Nanobody variants against coenzyme PQQ synthesis protein D

The target is coenzyme PQQ synthesis protein D from Actinomycetes: MKLRADDLTWREIDSELVVLDLRSSTYLTTNASATFLMKQLAVEKSAAELTDALMNQFAISQTDAERDVRAFVDDLDRRGLLVHS

The starting nanobody, numbered sequentially along its chain: QLQLVESGGGLVQPGGSLRLSCEASGFTFSINAMGWYRQAPGKQRELVAFITNRGSPEHADSVKGRFTISRDNAKNTVYLQMNSLRPEDTAIYYCATHIRKSPGSFEGEIYWGKGTPVTVSS

This is the structural model for those sequences.
């Protein structure tokens, strides 16, 4: 999975990521962990790869990382922000 | 009721300058981030510059050093100073406001002006 390339842009402003969805005319801001995962998805990643990256960056358990990645991916899918290969 | 009215567009030669203005009404301007976007024929709309309610600006790499976004909360107005204009800057320029769905929400909506055309040609 990776972030949609078309009609989507993001900028880091004042230590927050602002994600602009120009297709739906919506935006969101992301916290530290969501910002980190968004940056990983500039290229193709699996859920396992995202989980490992989150564990290493934030020193959290595999169970917590798996839950957080699942919630994050589900939210981005609902918003139409992901492309699956 | 929400209105964004852009002005200052037109025809200009390469290397020239224009100053775009966007007057806002129908919402609380001072608490919302503002932006300038552009769309050339046959291309996707793209972010040109973004400015937070606190006045922290951010510019697209393609316009850094040439364009400057600013705001005047007393006048409910956002500006784009465009210097050293190039033919590839030719587009319709849109003012936008970024309004959160509710106070403290992580998400919101982008509301667009009608646009002001800018043509850079010899």
């Amino acid at each position: 999975m990776k972030l949609r390339a078309d009609d989507l842009t993001w900028r880091e402003i004042d230590s927050e990521l602002v994600v602009l969805d120009l297709r739906s005319s919506t935006y969101l801001t992301t916290n530290a962990s969501a910002t980190f995962l968004m940056k990983q998805l500039a290229v193709e990643k699996s859920a396992a790869e995202l989980t490992d990256a989150l564990m290493n960056q934030f020193a959290i358990s595999q169970t917590d990382a798996e839950r957080d990645v699942r919630a994050f991916v589900d939210d981005l899918d609902r918003r139409g922000l992901l492309v699956h290969s | 009721q929400l209105q964004l009215v852009e002005s200052g567009g037109g025809l200009v030669q390469p290397g020239g300058s224009l100053r775009l203005s966007c007057e806002a009404s129908g919402f609380t301007f001072s608490i919302n981030a503002m932006g300038w976007y552009r769309q050339a024929p046959g291309k996707q709309r793209e972010l040109v510059a973004f400015i937070t309610n606190r006045g922290s600006p951010e510019h697209a790499d393609s316009v850094k050093g040439r364009f400057t976004i600013s705001r005047d909360n007393a006048k409910n107005t956002v500006y784009l100073q465009m210097n050293s204009l190039r033919p590839e800057d030719t587009a319709i320029y849109y003012c936008a406001t970024h309004i959160r769905k509710s106070p403290g929400s992580f998400e919101g909506e982008i509301y667009w002006g009608k646009g002001t055309p800018v043509t850079v040609s010899s």

All structures and binding effects here are model predictions, so experiments might show something different.

The first step is P57T, in CDR2 of the binder, and predicted affinity goes up. The proline has no steady contact with the target, and the threonine only grazes target I13. More happens next door, where binder T52 and S56 both come to rest against I13. Removing the proline's constraint on the backbone probably lets the loop settle around this hydrophobic side chain. The variant becomes the parent, the design on which the next substitution is made.

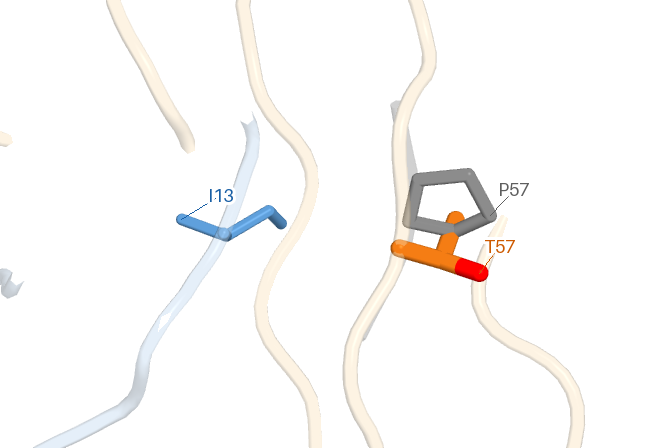
P57T beside target I13, with the old side chain in gray, the new one in orange and the target in blue. The close-ups each come from a single predicted structure, whose polar contacts are dashed; the text counts only contacts that most of the models share.

For binding to the target, H98Y in CDR3 is predicted to be very harmful. In the parent, the histidine lies against target Y27, whereas with tyrosine no reliable bound arrangement emerges. There are no new contacts to inspect, but a reasonable guess is that the longer side chain does not fit the space beside Y27. The parent keeps H98.

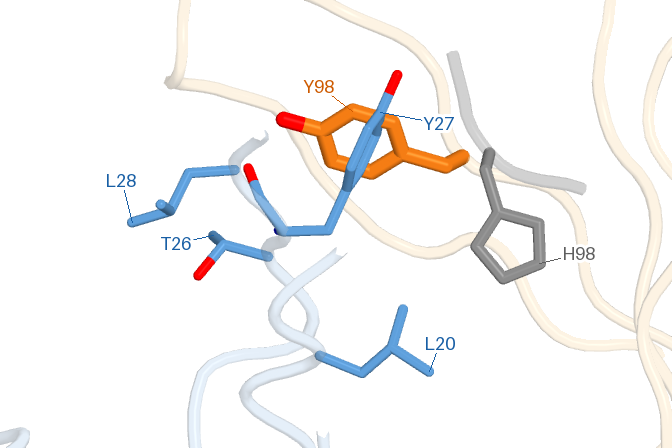
H98Y, with the variant laid onto the parent's pose, near target L20, T26, Y27 and L28.

Back in CDR2, the computed effect of E58V on binding is favorable. The glutamate touches target I13, while the valine sits against both I13 and R11, and binder L47 gives up its own contact with R11. One might expect an acid to be useful near an arginine, but the parent has no salt bridge here. A compact hydrophobic group seems better suited to I13 and the aliphatic stem of R11. E58V is carried forward along with P57T.

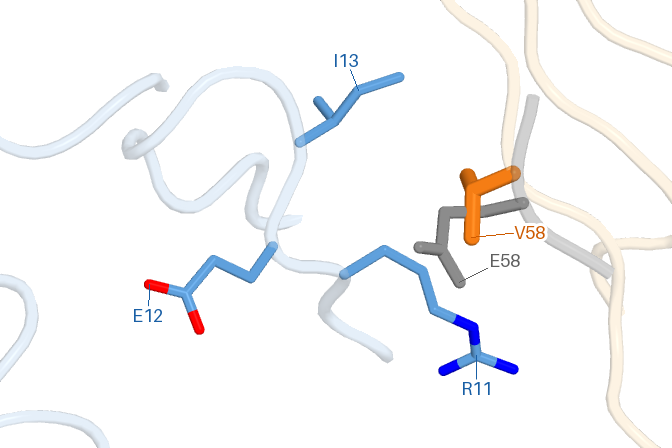
E58V with target R11, E12 and I13.

G108A, within CDR3, strongly disfavors binding in the model. The glycine's main chain hydrogen bonds to that of target Y27, which lies in a strand, and the alanine variant cannot be placed on the target with confidence. With the backbones so close, even a methyl group may be too much, or the loop may need a conformation that only glycine adopts easily. The glycine stays.

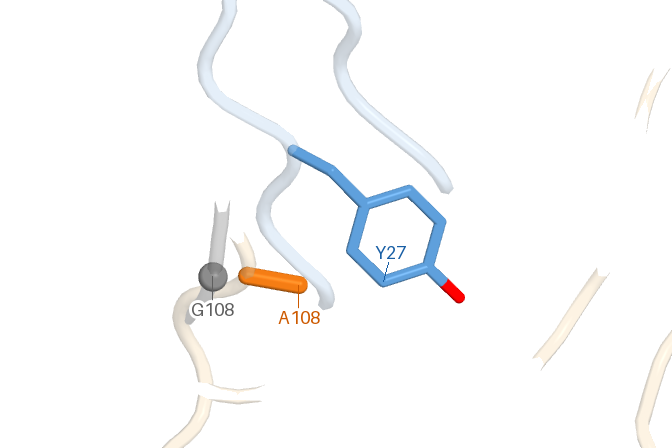
G108A next to target Y27.

With E107Y, one position earlier in the loop, predicted affinity goes down sharply. The glutamate forms a salt bridge with R79, on a helix of the target. The tyrosine instead lies among target L28, T30, F72, D75 and L76, and the binder shifts. In its framework, Y37 leaves target L20 and L22 for Y27, and Q44 loses its hydrogen bond to target D6. New contacts from the backbone of binder R45 to target Y27, and from binder F50 to target I13, apparently do not make up for the lost charge pair and the displacement. The parent is unchanged.

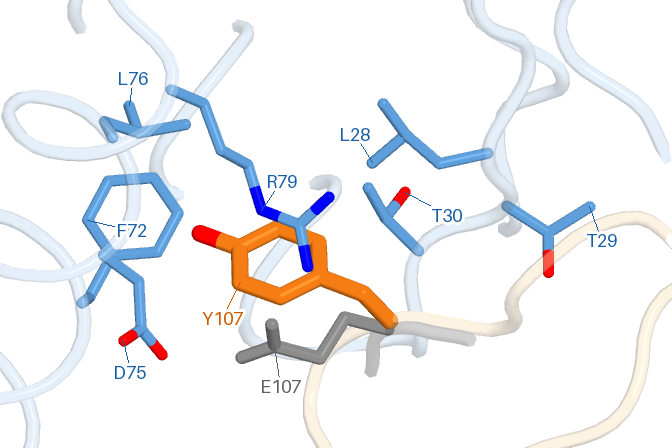
E107Y, with the parent laid onto the new pose, among target L28, T29, T30, F72, D75, L76 and R79.

The next substitution, G108S, is expected to do great harm to binding. As with alanine, the parent's backbone pairing with target Y27 gives way to a complex too uncertain to interpret. A small polar side chain does no better than a small nonpolar one, which suggests that the trouble is having a side chain at all. G108 is retained.

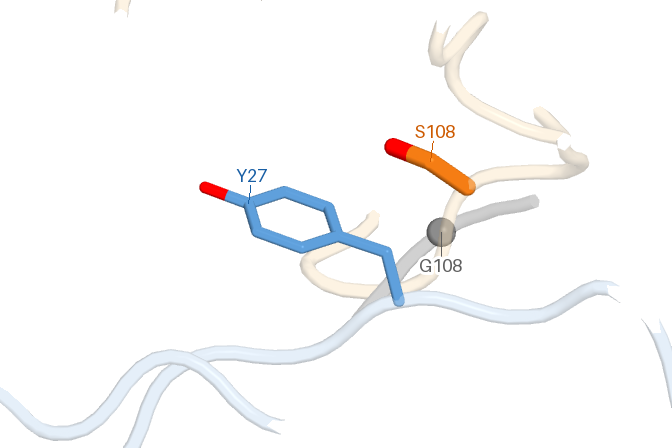
G108S next to target Y27.

For R100M, also in CDR3, the modelled effect on binding is strongly unfavorable. The arginine hydrogen bonds to target Y27 through its backbone, and the methionine variant has no well-defined position on the target. Methionine offers the same backbone atoms, so the contacts do not explain the result. The substitution is dropped.

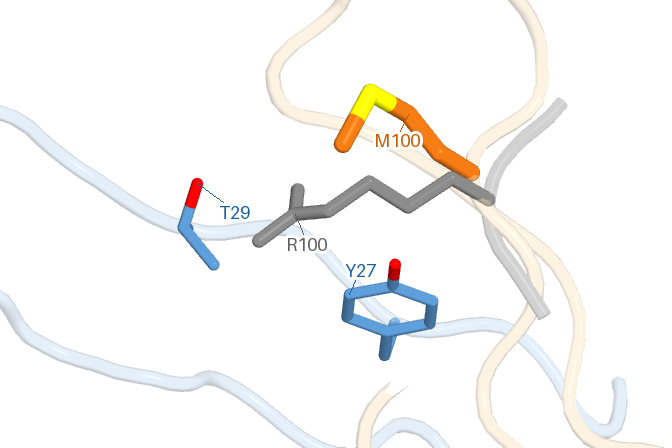
R100M with target Y27 and T29.

F106R, further along CDR3, is predicted to favor binding. The phenylalanine holds target T29 through backbone hydrogen bonds, with no steady contact from its ring. The arginine keeps the main-chain pairing with T29 and adds a salt bridge to target E16. It also lies along target T29 and N31 and hydrogen bonds to the backbone of T30. This patch is polar and includes an acid, so a long, positively charged hydrogen bond donor plausibly suits it better than a phenyl ring. F106R joins P57T and E58V in the parent.

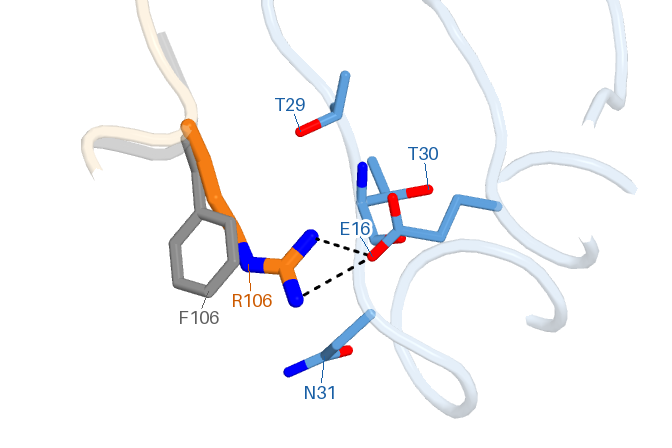
F106R with target E16, T29, T30 and N31.

Predicted affinity for the R100G variant falls far below that of this new parent. The arginine's backbone hydrogen bond to target Y27 is lost, and the glycine hardly reaches that residue. The backbones of binder S105 and E107 bond to Y27 instead, while binder R106 no longer rests on target T29. This looks like a rearrangement of CDR3, perhaps because the arginine helps hold the loop in shape. R100 stays.

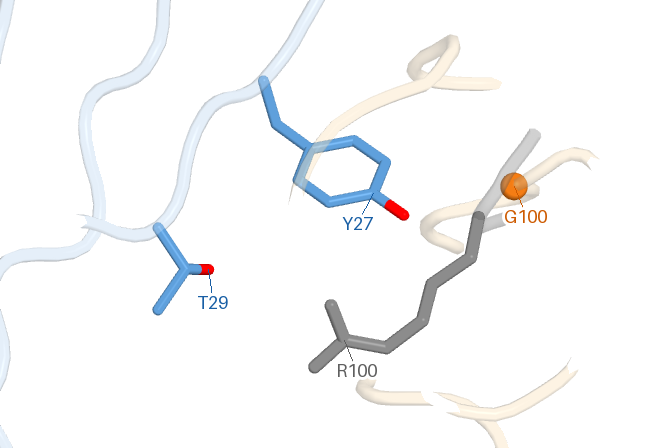
R100G with target Y27 and T29.

E107W is computed to be very damaging to binding. The glutamate's packing and salt bridge with target R79 are exchanged for contacts with target L28, T30, F72, D75 and L76, including a hydrogen bond to D75. The binder shifts as it does with tyrosine, and its Y37, R45 and F50 pick up the same new partners. Meanwhile binder Y37 comes off target L20 and L22, and binder L47 comes off L20. Both aromatics find plenty to touch, seemingly at the expense of the charge pair and the seating of the framework. The parent keeps its glutamate.

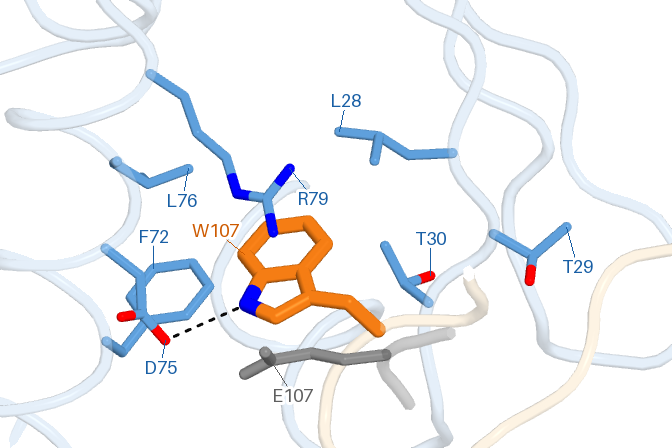
E107W, with the parent laid onto the new pose, among target L28, T29, T30, F72, D75, L76 and R79.

In CDR2, F50A has a strongly unfavorable effect on predicted binding. The phenylalanine covers V18, on a target strand, while the alanine loses that contact and only brushes target I13. The likely cost is a gap over a hydrophobic surface that a methyl group cannot fill. The alanine is not carried forward.

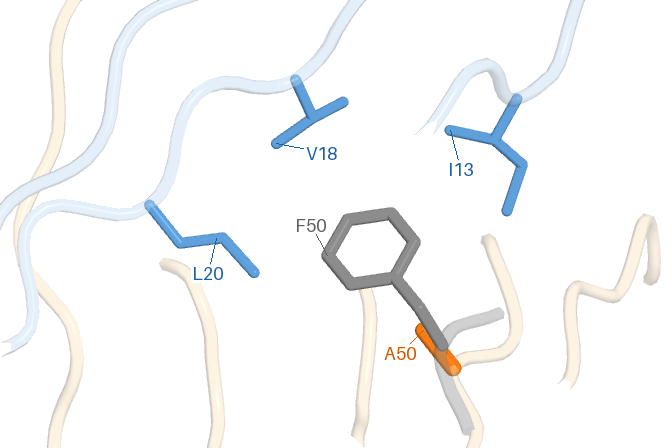
F50A with target I13, V18 and L20.

I110T, near the end of CDR3, heavily disfavors modelled binding. The isoleucine pairs its backbone with that of target S25 and nestles against L20, S25, T26 and Y27. The threonine keeps the backbone bond but touches only S25. Elsewhere, binder R106 gains a hydrogen bond to target T29, and binder R100 loses its bond to Y27. Since threonine preserves both the beta branch and the main-chain pairing, the missing ingredient is probably hydrophobic bulk. I110 remains in the parent.

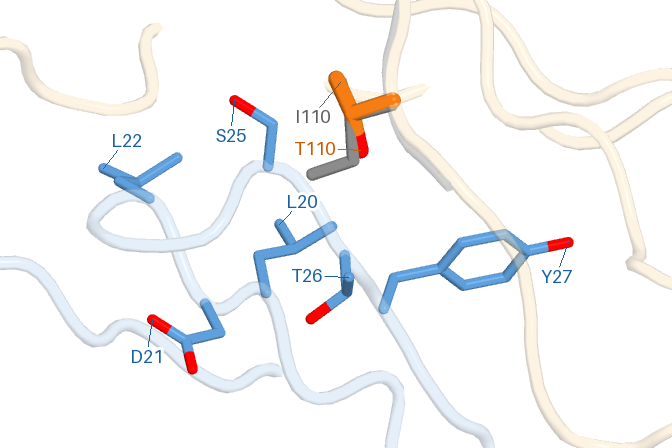
I110T with target L20, D21, L22, S25, T26 and Y27.

The next step is I99F in CDR3, and predicted affinity goes down. The isoleucine makes only glancing contact with target Y27. The phenylalanine hydrogen bonds to Y27 through its backbone, but its neighbor R100 loses the equivalent bond. Binder E107 gains contact with target L28, while binder R106 loses its packing against T29. The larger residue seems to nudge the loop and trade contacts without putting its ring to use, and the parent stands.

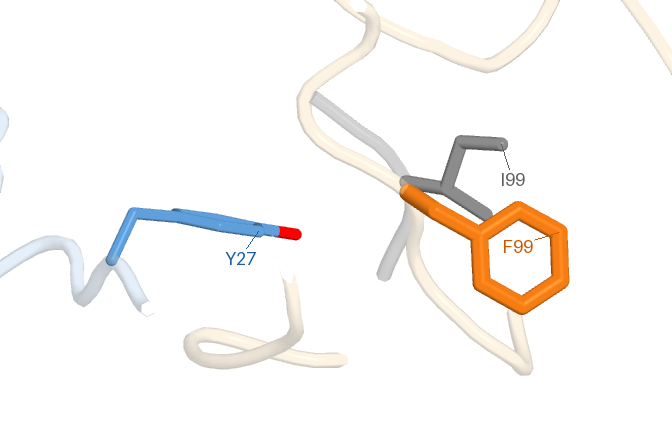
I99F next to target Y27.

For binding, R100W is predicted to be very harmful. The tryptophan lies against target Y27 and T29, but the arginine's backbone hydrogen bond to Y27 is gone. A flexible hydrophobic chain, a glycine and a large aromatic have now all fared badly here. Arginine may be supporting the loop conformation that presents this backbone to the target, although the contacts do not show how. It is kept.

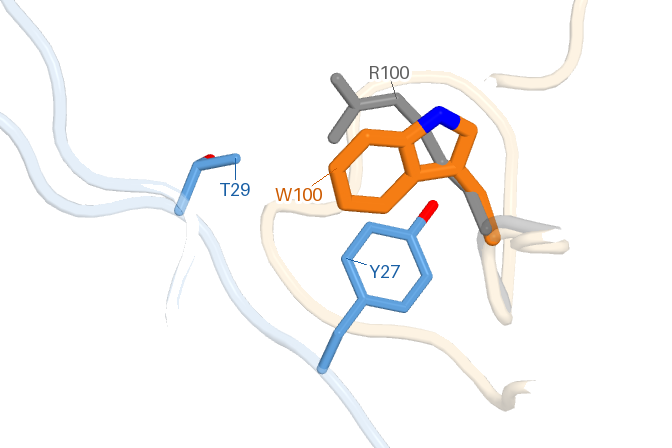
R100W with target Y27 and T29.

The expected effect of F50W on binding is unfavorable. Where the parent's phenylalanine touches target V18, the tryptophan spreads across I13, V18 and L20, so the contacts alone do not account for the loss. Taken with the steeper drop for alanine, this suggests that the site needs a hydrophobic ring but accommodates an indole less comfortably than a phenyl. F50 stays.

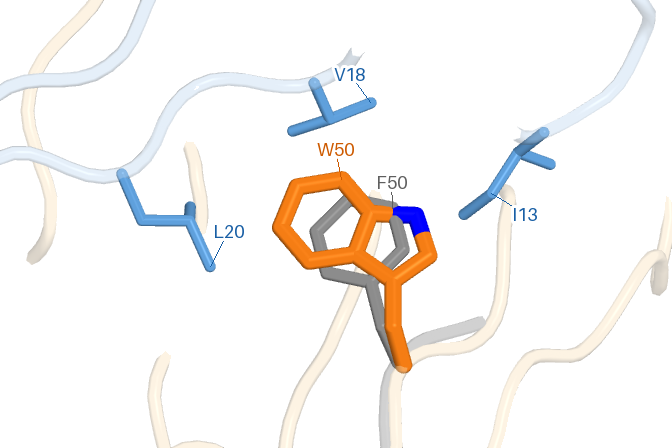
F50W with target I13, V18 and L20.

H98W, within CDR3, strongly disfavors predicted binding. The histidine rests on target Y27, and with tryptophan, as with tyrosine, no dependable complex is found. Both replacements are larger rings, which points to a tight space, though the histidine's particular polarity could also matter. The parent keeps H98.

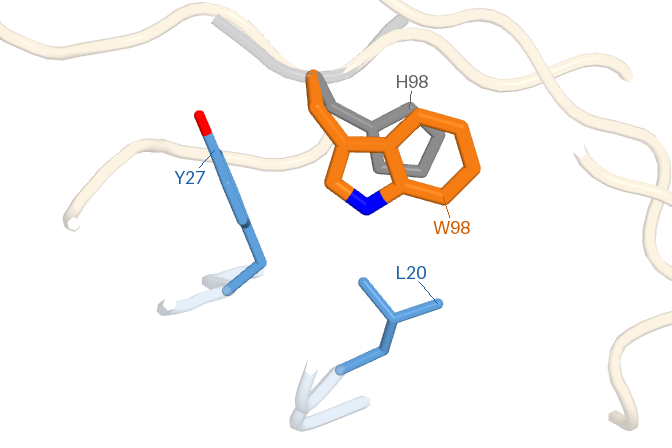
H98W with target L20 and Y27.

The best design of the series carries P57T, E58V and F106R, and is predicted to bind far better than the starting nanobody, with a confidently modelled interface.

Its sequence is: QLQLVESGGGLVQPGGSLRLSCEASGFTFSINAMGWYRQAPGKQRELVAFITNRGSTVHADSVKGRFTISRDNAKNTVYLQMNSLRPEDTAIYYCATHIRKSPGSREGEIYWGKGTPVTVSS

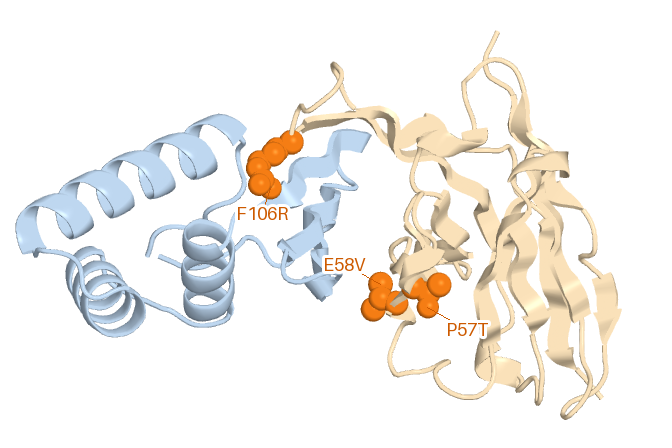
The whole final complex, with the target in pale blue, the binder in pale orange and the side chains changed by P57T, E58V and F106R as orange spheres.

What the predictions favor against this target is a CDR3 that runs along the strand from S25 to T29, with binder R106, G108 and I110 pairing their backbones with target T29, Y27 and S25, respectively. That loop does best with glycine at 108, a substantial hydrophobic side chain at 110, and histidine at 98 and arginine at 100 next to target Y27. Charges are favored where they have a partner, as with binder R106 facing target E16 and binder E107 facing target R79.

Alongside this, the target's hydrophobic I13, V18, L20 and L22 are covered by CDR2 and by framework Y37, L47 and W112, while binder R54 and S56 make polar contacts with target D14. Here the predictions prefer phenylalanine at binder position 50, valine over glutamate at 58, and threonine over proline at 57. They argue against adding a side chain at 108, shrinking 50 or 110, replacing the arginine at 100, and introducing larger aromatics at 50, 98, 99 or 107, even where the new ring touches more of the target.